# Designing a minibinder for a heme-binding protein

The target is a heme-binding protein, and the sequence used may be a single domain of it.

Target sequence: MSTHRQTVTITYETAARAVALALEIGAERGLPTVASVADPSMTLIAYGMADGSTPHSADTSQRKAKSSASIRRRTGQIAEALSAALPLGTGGTMTTIDGGVPIFFGEHHVGGLGIAGGPPALDAEIALETLKRLGARTEGMEP

Starting binder, 83 residues: SNDRIYTSEEVQRMLRNAIAAFKVAKMSEDDINALRRILEKVAKEKDTYDSEDMAKIRDEAEKLIKDPDAMFLFDAILADFLN

The two are predicted to dock like this:
Amino acid sequence: MSTHRQTVTITYETAARAVALALEIGAERGLPTVASVADPSMTLIAYGMADGSTPHSADTSQRKAKSSASIRRRTGQIAEALSAALPLGTGGTMTTIDGGVPIFFGEHHVGGLGIAGGPPALDAEIALETLKRLGARTEGMEP
Amino acid sequence: SNDRIYTSEEVQRMLRNAIAAFKVAKMSEDDINALRRILEKVAKEKDTYDSEDMAKIRDEAEKLIKDPDAMFLFDAILADFLN
Repeated sequence: MSTHRQTVTITYETAARAVALALEIGAERGLPTVASVADPSMTLIAYGMADGSTPHSADTSQRKAKSSASIRRRTGQIAEALSAALPLGTGGTMTTIDGGVPIFFGEHHVGGLGIAGGPPALDAEIALETLKRLGARTEGMEP
Repeated sequence: SNDRIYTSEEVQRMLRNAIAAFKVAKMSEDDINALRRILEKVAKEKDTYDSEDMAKIRDEAEKLIKDPDAMFLFDAILADFLN
């Protein structure tokens, strides 16, 4: 029996890169975008907000990042039966609103990315394109 | 953080919140009762809970909760509480 385990987490450099890519992709699509990256323990590592974004999108992006970082699933793919229960039970920290995706490099889960500012489906598309450009896994998270 | 100490009242509040969430998710009465049993034990056991105590609560919940979706929801609630 081991007394401890090793964990891996996203580096600040990679998290900051993910945020920058997300905002670039949003801009390419005409969408002012807010992006957050959290580590697997739901600690915010990086955050960016494009000019013109709606104010509530700041908090929403963080909730999506933390949710996907913890649950290791795309937030829009969480069971609909949990859509009210998960926010209620976590005091608003977690969400089932689409736009949050876990970050994997190979087999290593290193955090979560949350995109807000547009309709949830478009936020999720920006999230997945960000992962593709970052070289992170997208398998199993596409519609 | 990992070294935080929680009061019995804080842990009870988390468990009452989990019970409310299970009801909203329409989890089975058996799984809701699993949380009620843990809540009743916590209310009578001791005044403070460290990280080892919280791990024991999680282990007990895992043994008693039958529905994987209910355990998933409890794990999310517990992770948020401990963070």

The target's site centres on a helical stretch from A81 to T90, with helical S70 and I71 and loop residues including M42, R73, T93 and M94.

No affinity measurements back these comparisons; structures and outcomes alike are computed predictions. Each variant is made from, and compared with, the template, meaning the best design so far. Mutations are always in the binder.

## V24A and D80E

Binder V24, in helix 1, rests against target A84, A85 and L88. Binder D80, in helix 4, contacts target T90 and hydrogen-bonds to T93. Would this variant bind better or worse than the template?

Prediction: Worse. No reliable binding pose emerges. Either the smaller hydrophobic side chain or the longer acid could be responsible.

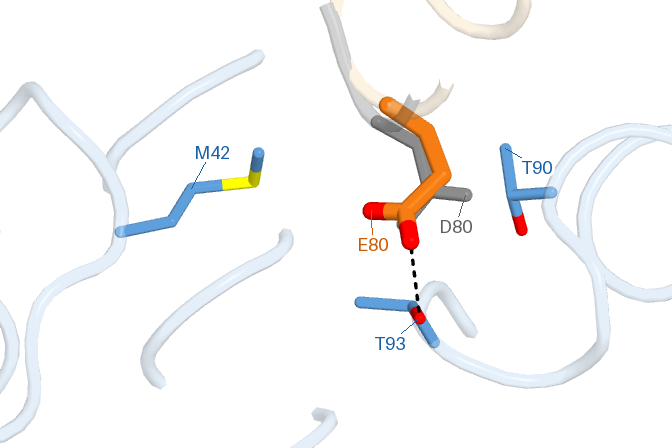
D80E near target M42, T90 and T93, with the old side chain gray, the new one orange and the target's residues blue. Here and below, any dashes link polar atoms that lie close in one sampled model; the description keeps to bonds found in a majority of the models.

## A21N on the starting design

Binder A21, in helix 1, touches target A85. Would A21N bind less well than the template?

Prediction: Yes, less well. The complex becomes uncertain, perhaps because this version of the interface cannot accommodate a larger, polar amide.

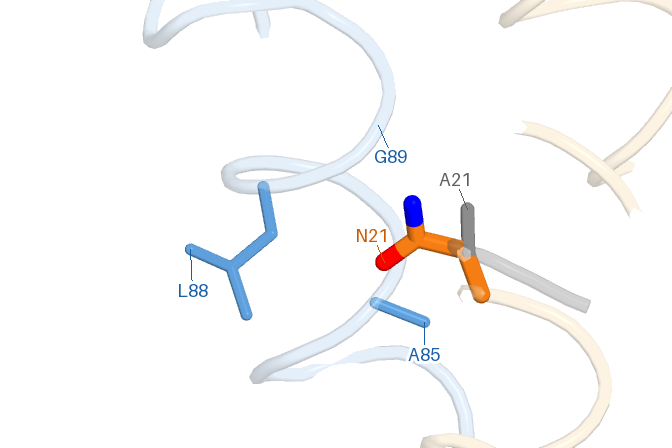
A21N beside target A85, L88 and G89.

## M27R and F72M

Binder M27, in a loop, grazes target L82, while F72 in helix 4 lies against target I71, R73 and L82. How do these mutations alter the interaction?

Prediction: It is diminished. The binder cannot be placed with confidence. A charge near greasy L82 or a flexible chain replacing the ring might hurt, but their effects cannot be separated.

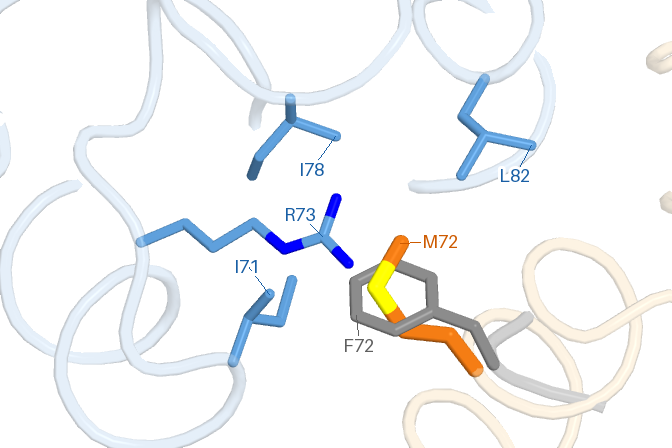
F72M with target I71, R73, I78 and L82.

## A76F

Binder A76, in helix 4, meets target M94. Would A76F bind better or worse than the template?

Prediction: Worse. No dependable pose remains. A ring probably needs more room than this spot offers.

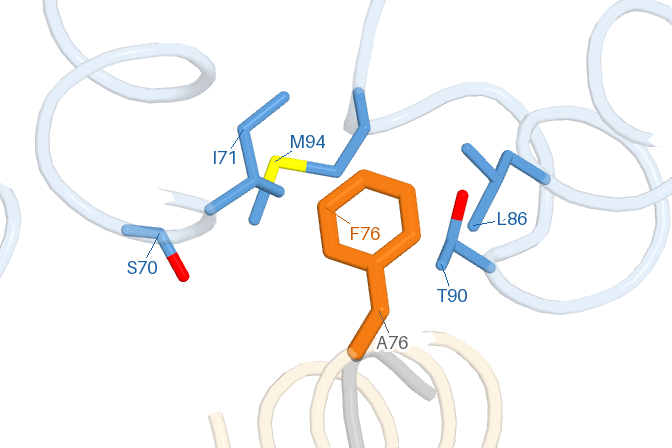
A76F among target S70, I71, L86, T90 and M94.

## V24A

Binder V24 covers target A84, A85 and L88. Would V24A on its own bind less well than the template?

Prediction: Yes, less well. The pose is again uncertain, suggesting that alanine covers too little of this hydrophobic patch. V24A could therefore explain the first result without D80E.

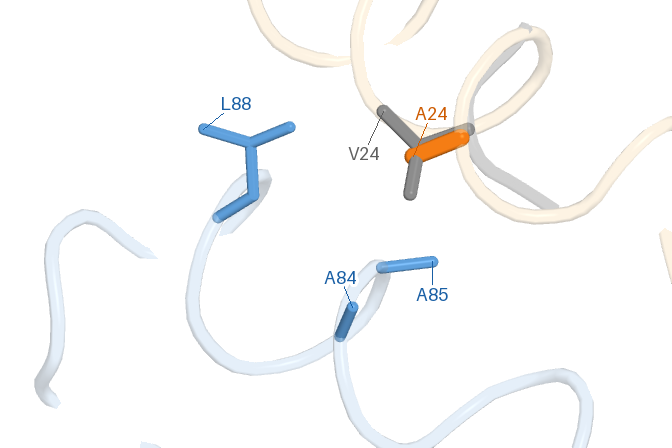
V24A opposite target A84, A85 and L88.

## A21S

Binder A21 sits against target A85. How does A21S alter the interaction?

Prediction: It is essentially unaltered. Serine keeps that contact and hydrogen-bonds to the backbone of target A85 and G89. Those bonds may only repay the cost of taking a hydroxyl out of water. The starting design remains the template.

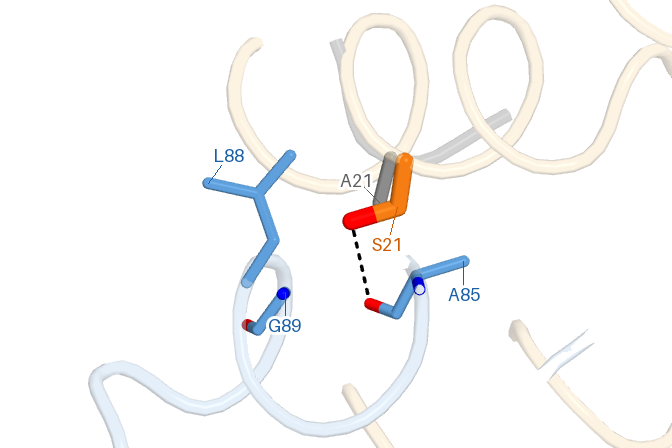
A21S beside target A85, L88 and G89.

## D80A

Binder D80 touches target T90 and T93, hydrogen-bonding to the latter. Would D80A bind better or worse than the template?

Prediction: Better. Alanine touches both threonines without the hydrogen bond. Partly burying a charge may have cost more than that bond returned. D80A enters the template.

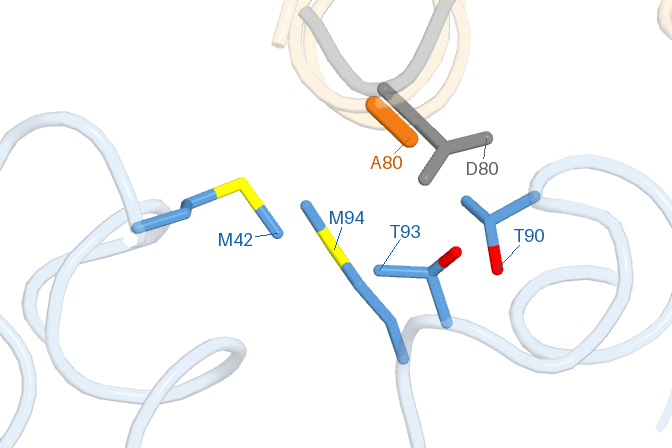
D80A near target M42, T90, T93 and M94.

## F72L and N83L

Binder F72 contacts target I71, R73 and L82. The binder's last residue, N83, only brushes target S41 in this template. Would the variant bind less well?

Prediction: No, it would bind better. L72 keeps the contact with target I71, and L83 settles against target M42, a plausible hydrophobic pairing.

Elsewhere, binder N17 regains a hydrogen bond to the backbone of target G89, and binder L73 meets target L82. Binder A21 and A80 ease away from target A85 and T93, respectively. The binder seems to reseat itself. Neither mutation can be credited alone, and both join the template.

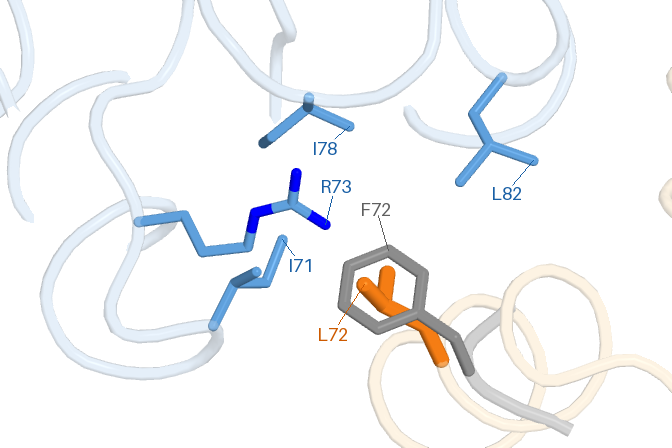
F72L with target I71, R73, I78 and L82.

## L72V and L73H

Binder L72 touches target I71, and its helix 4 neighbour L73 lies against target L82, A85 and L86. How do these mutations alter the interaction?

Prediction: It is greatly diminished. No trustworthy pose is found. Polar histidine may suit the greasy patch poorly, and valine is shorter and less helix-friendly than leucine; either could contribute.

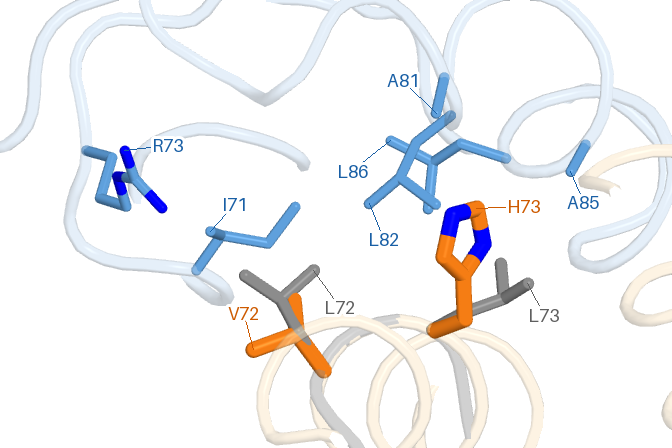
L73H and L72V laid onto the earlier design's pose, near target I71, R73, A81, L82, A85 and L86.

## A21N with L72, A80 and L83 in place

Binder A21 now only skims target A85, L88 and G89. Would A21N bind better or worse than this template?

Prediction: Better. Asparagine makes fuller contact with all of them, although binder V24 loses touch with target L88. The same mutation was unfavorable in the starting design, so the intervening changes may have opened room for it. A21N joins the template.

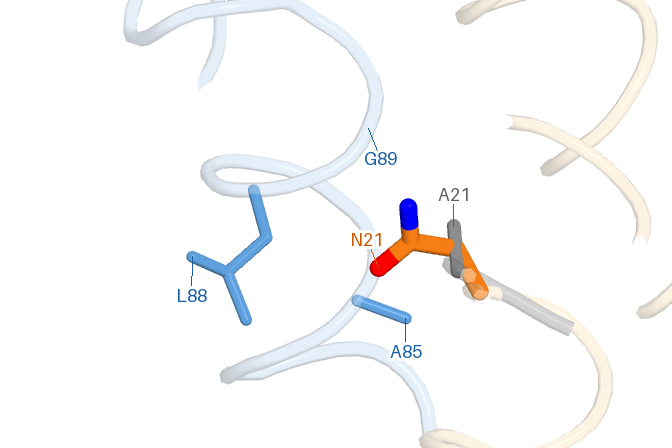
A21N beside target A85, L88 and G89.

## V11A

Binder V11, in helix 1, has no lasting contact with the target. Would V11A bind less well than the template?

Prediction: Yes, far less well. The complex is no longer modelled reliably. Interface contacts do not explain this; valine may support the binder's own fold.

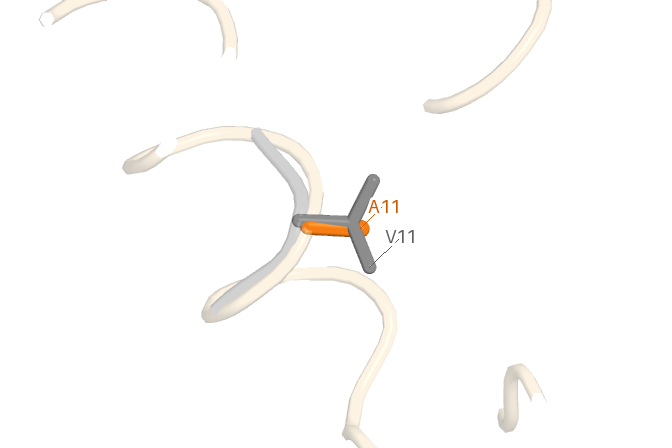
V11A laid onto the earlier design's pose, with no target residue close enough to draw.

## I5V and M14F

Neither binder I5, in a loop, nor M14, in helix 1, consistently touches the target. How do these mutations alter the interaction?

Prediction: It stays about the same. Both replacements remain hydrophobic and form no stable target contact, which may explain the tolerance. Neither is kept.

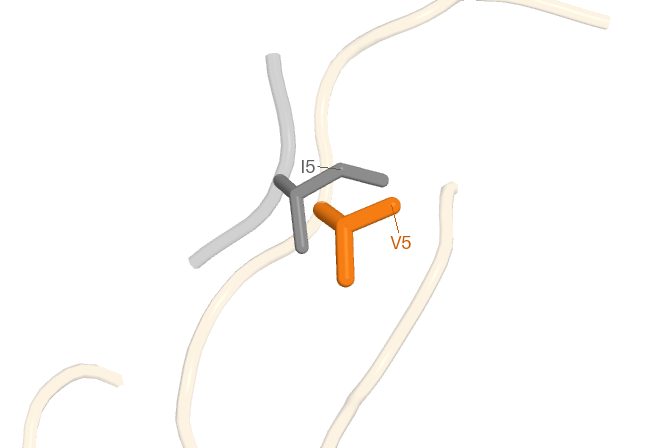
I5V, with no target residue close enough to draw.

## N21L and M27F

Binder N21 contacts target A85, L88 and G89, while M27 just reaches target L82. Would this variant bind better or worse than the template?

Prediction: Far worse. No convincing pose survives. Leucine cannot offer polar groups to the nearby target backbone, and a rigid ring at 27 may crowd the interface, but neither explanation is tested alone.

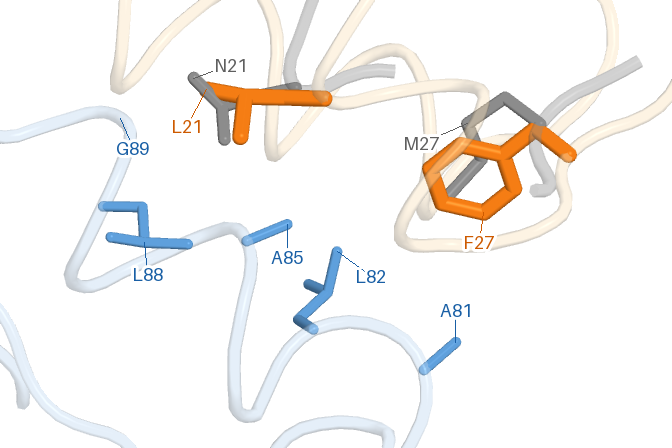
N21L and M27F near target A81, L82, A85, L88 and G89.

## V11A and D67N

Binder V11 and loop residue D67 both lack persistent target contacts. Would this variant bind less well than the template?

Prediction: Yes, far less well. The binder's placement is uncertain. V11A alone has a similar effect, so removing the charge at 67 brings no evident rescue, and its own effect is unknown.

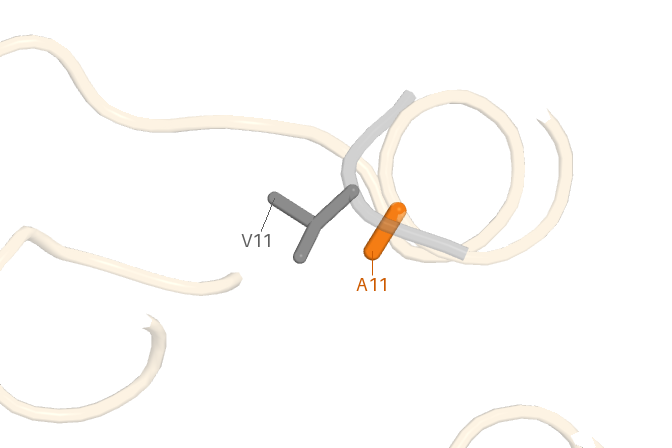
V11A, with no target residue near enough to show.

## M14F

Binder M14 makes no regular contact with the target. How does M14F alone alter the interaction?

Prediction: It is largely unaltered. Phenylalanine does not engage the target either, and the position seems to accept either large hydrophobic residue. The template keeps M14.

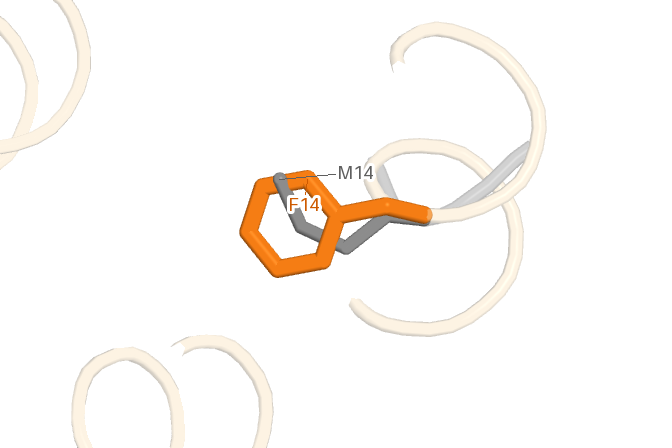
M14F, with no target residue close enough to draw.

## L72Q

In the current template, binder L72 leans on target I71 and R73. Would L72Q bind better or worse?

Prediction: Far worse. No credible pose is obtained. A polar amide is probably a poor partner for I71 and the hydrocarbon stem of R73.

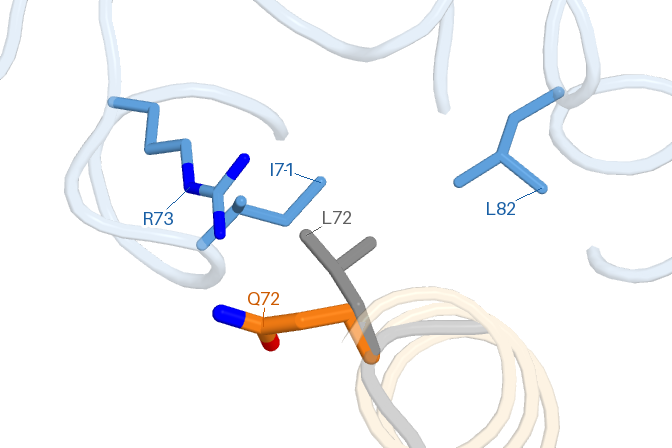
L72Q laid onto the earlier design's pose, near target I71, R73 and L82.

## The final design

The best design carries A21N, F72L, D80A and N83L. It is predicted to bind far better than the start, with a confidently modelled interface.

Final sequence: SNDRIYTSEEVQRMLRNAIANFKVAKMSEDDINALRRILEKVAKEKDTYDSEDMAKIRDEAEKLIKDPDAMLLFDAILAAFLL

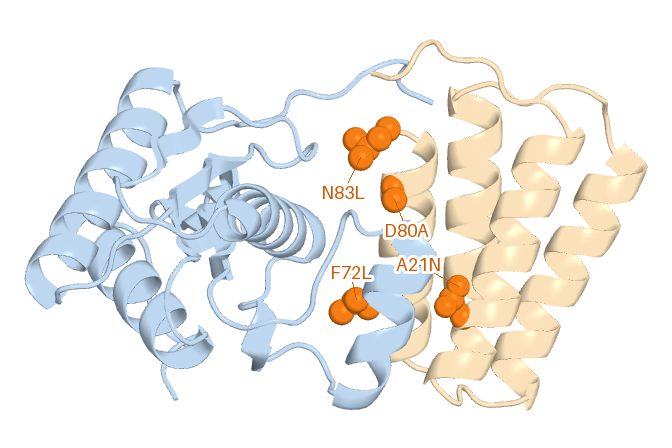
The final complex, with the target pale blue, the binder pale orange and side chains that differ from the start shown as orange spheres.

## What this target wants

The predictions favor a mostly hydrophobic face on binder helix 4. Leucine at 72 meets target I71 and R73, L73 covers target L82, A85 and L86, and I77 lies over target G89. Small alanines suit 76 and 80, opposite target M94 and T90. Terminal L83 reaches target M42, though its benefit is seen only together with F72L.

On binder helix 1, the predictions favor valine at 24 against target A84 and A85, and asparagine at 21 against target A85, L88 and G89 once the other retained mutations are present. Binder N17, never varied, hydrogen-bonds to the backbone of target G89.

They disfavor a ring at binder position 76, glutamine at 72, aspartate at 80, and trimming V24 or V11 to alanine, even though V11 lies off the interface. The pairs M27R with F72M, L72V with L73H, and N21L with M27F also fare poorly. At this site, close fit appears to count for more than extra hydrogen bonds.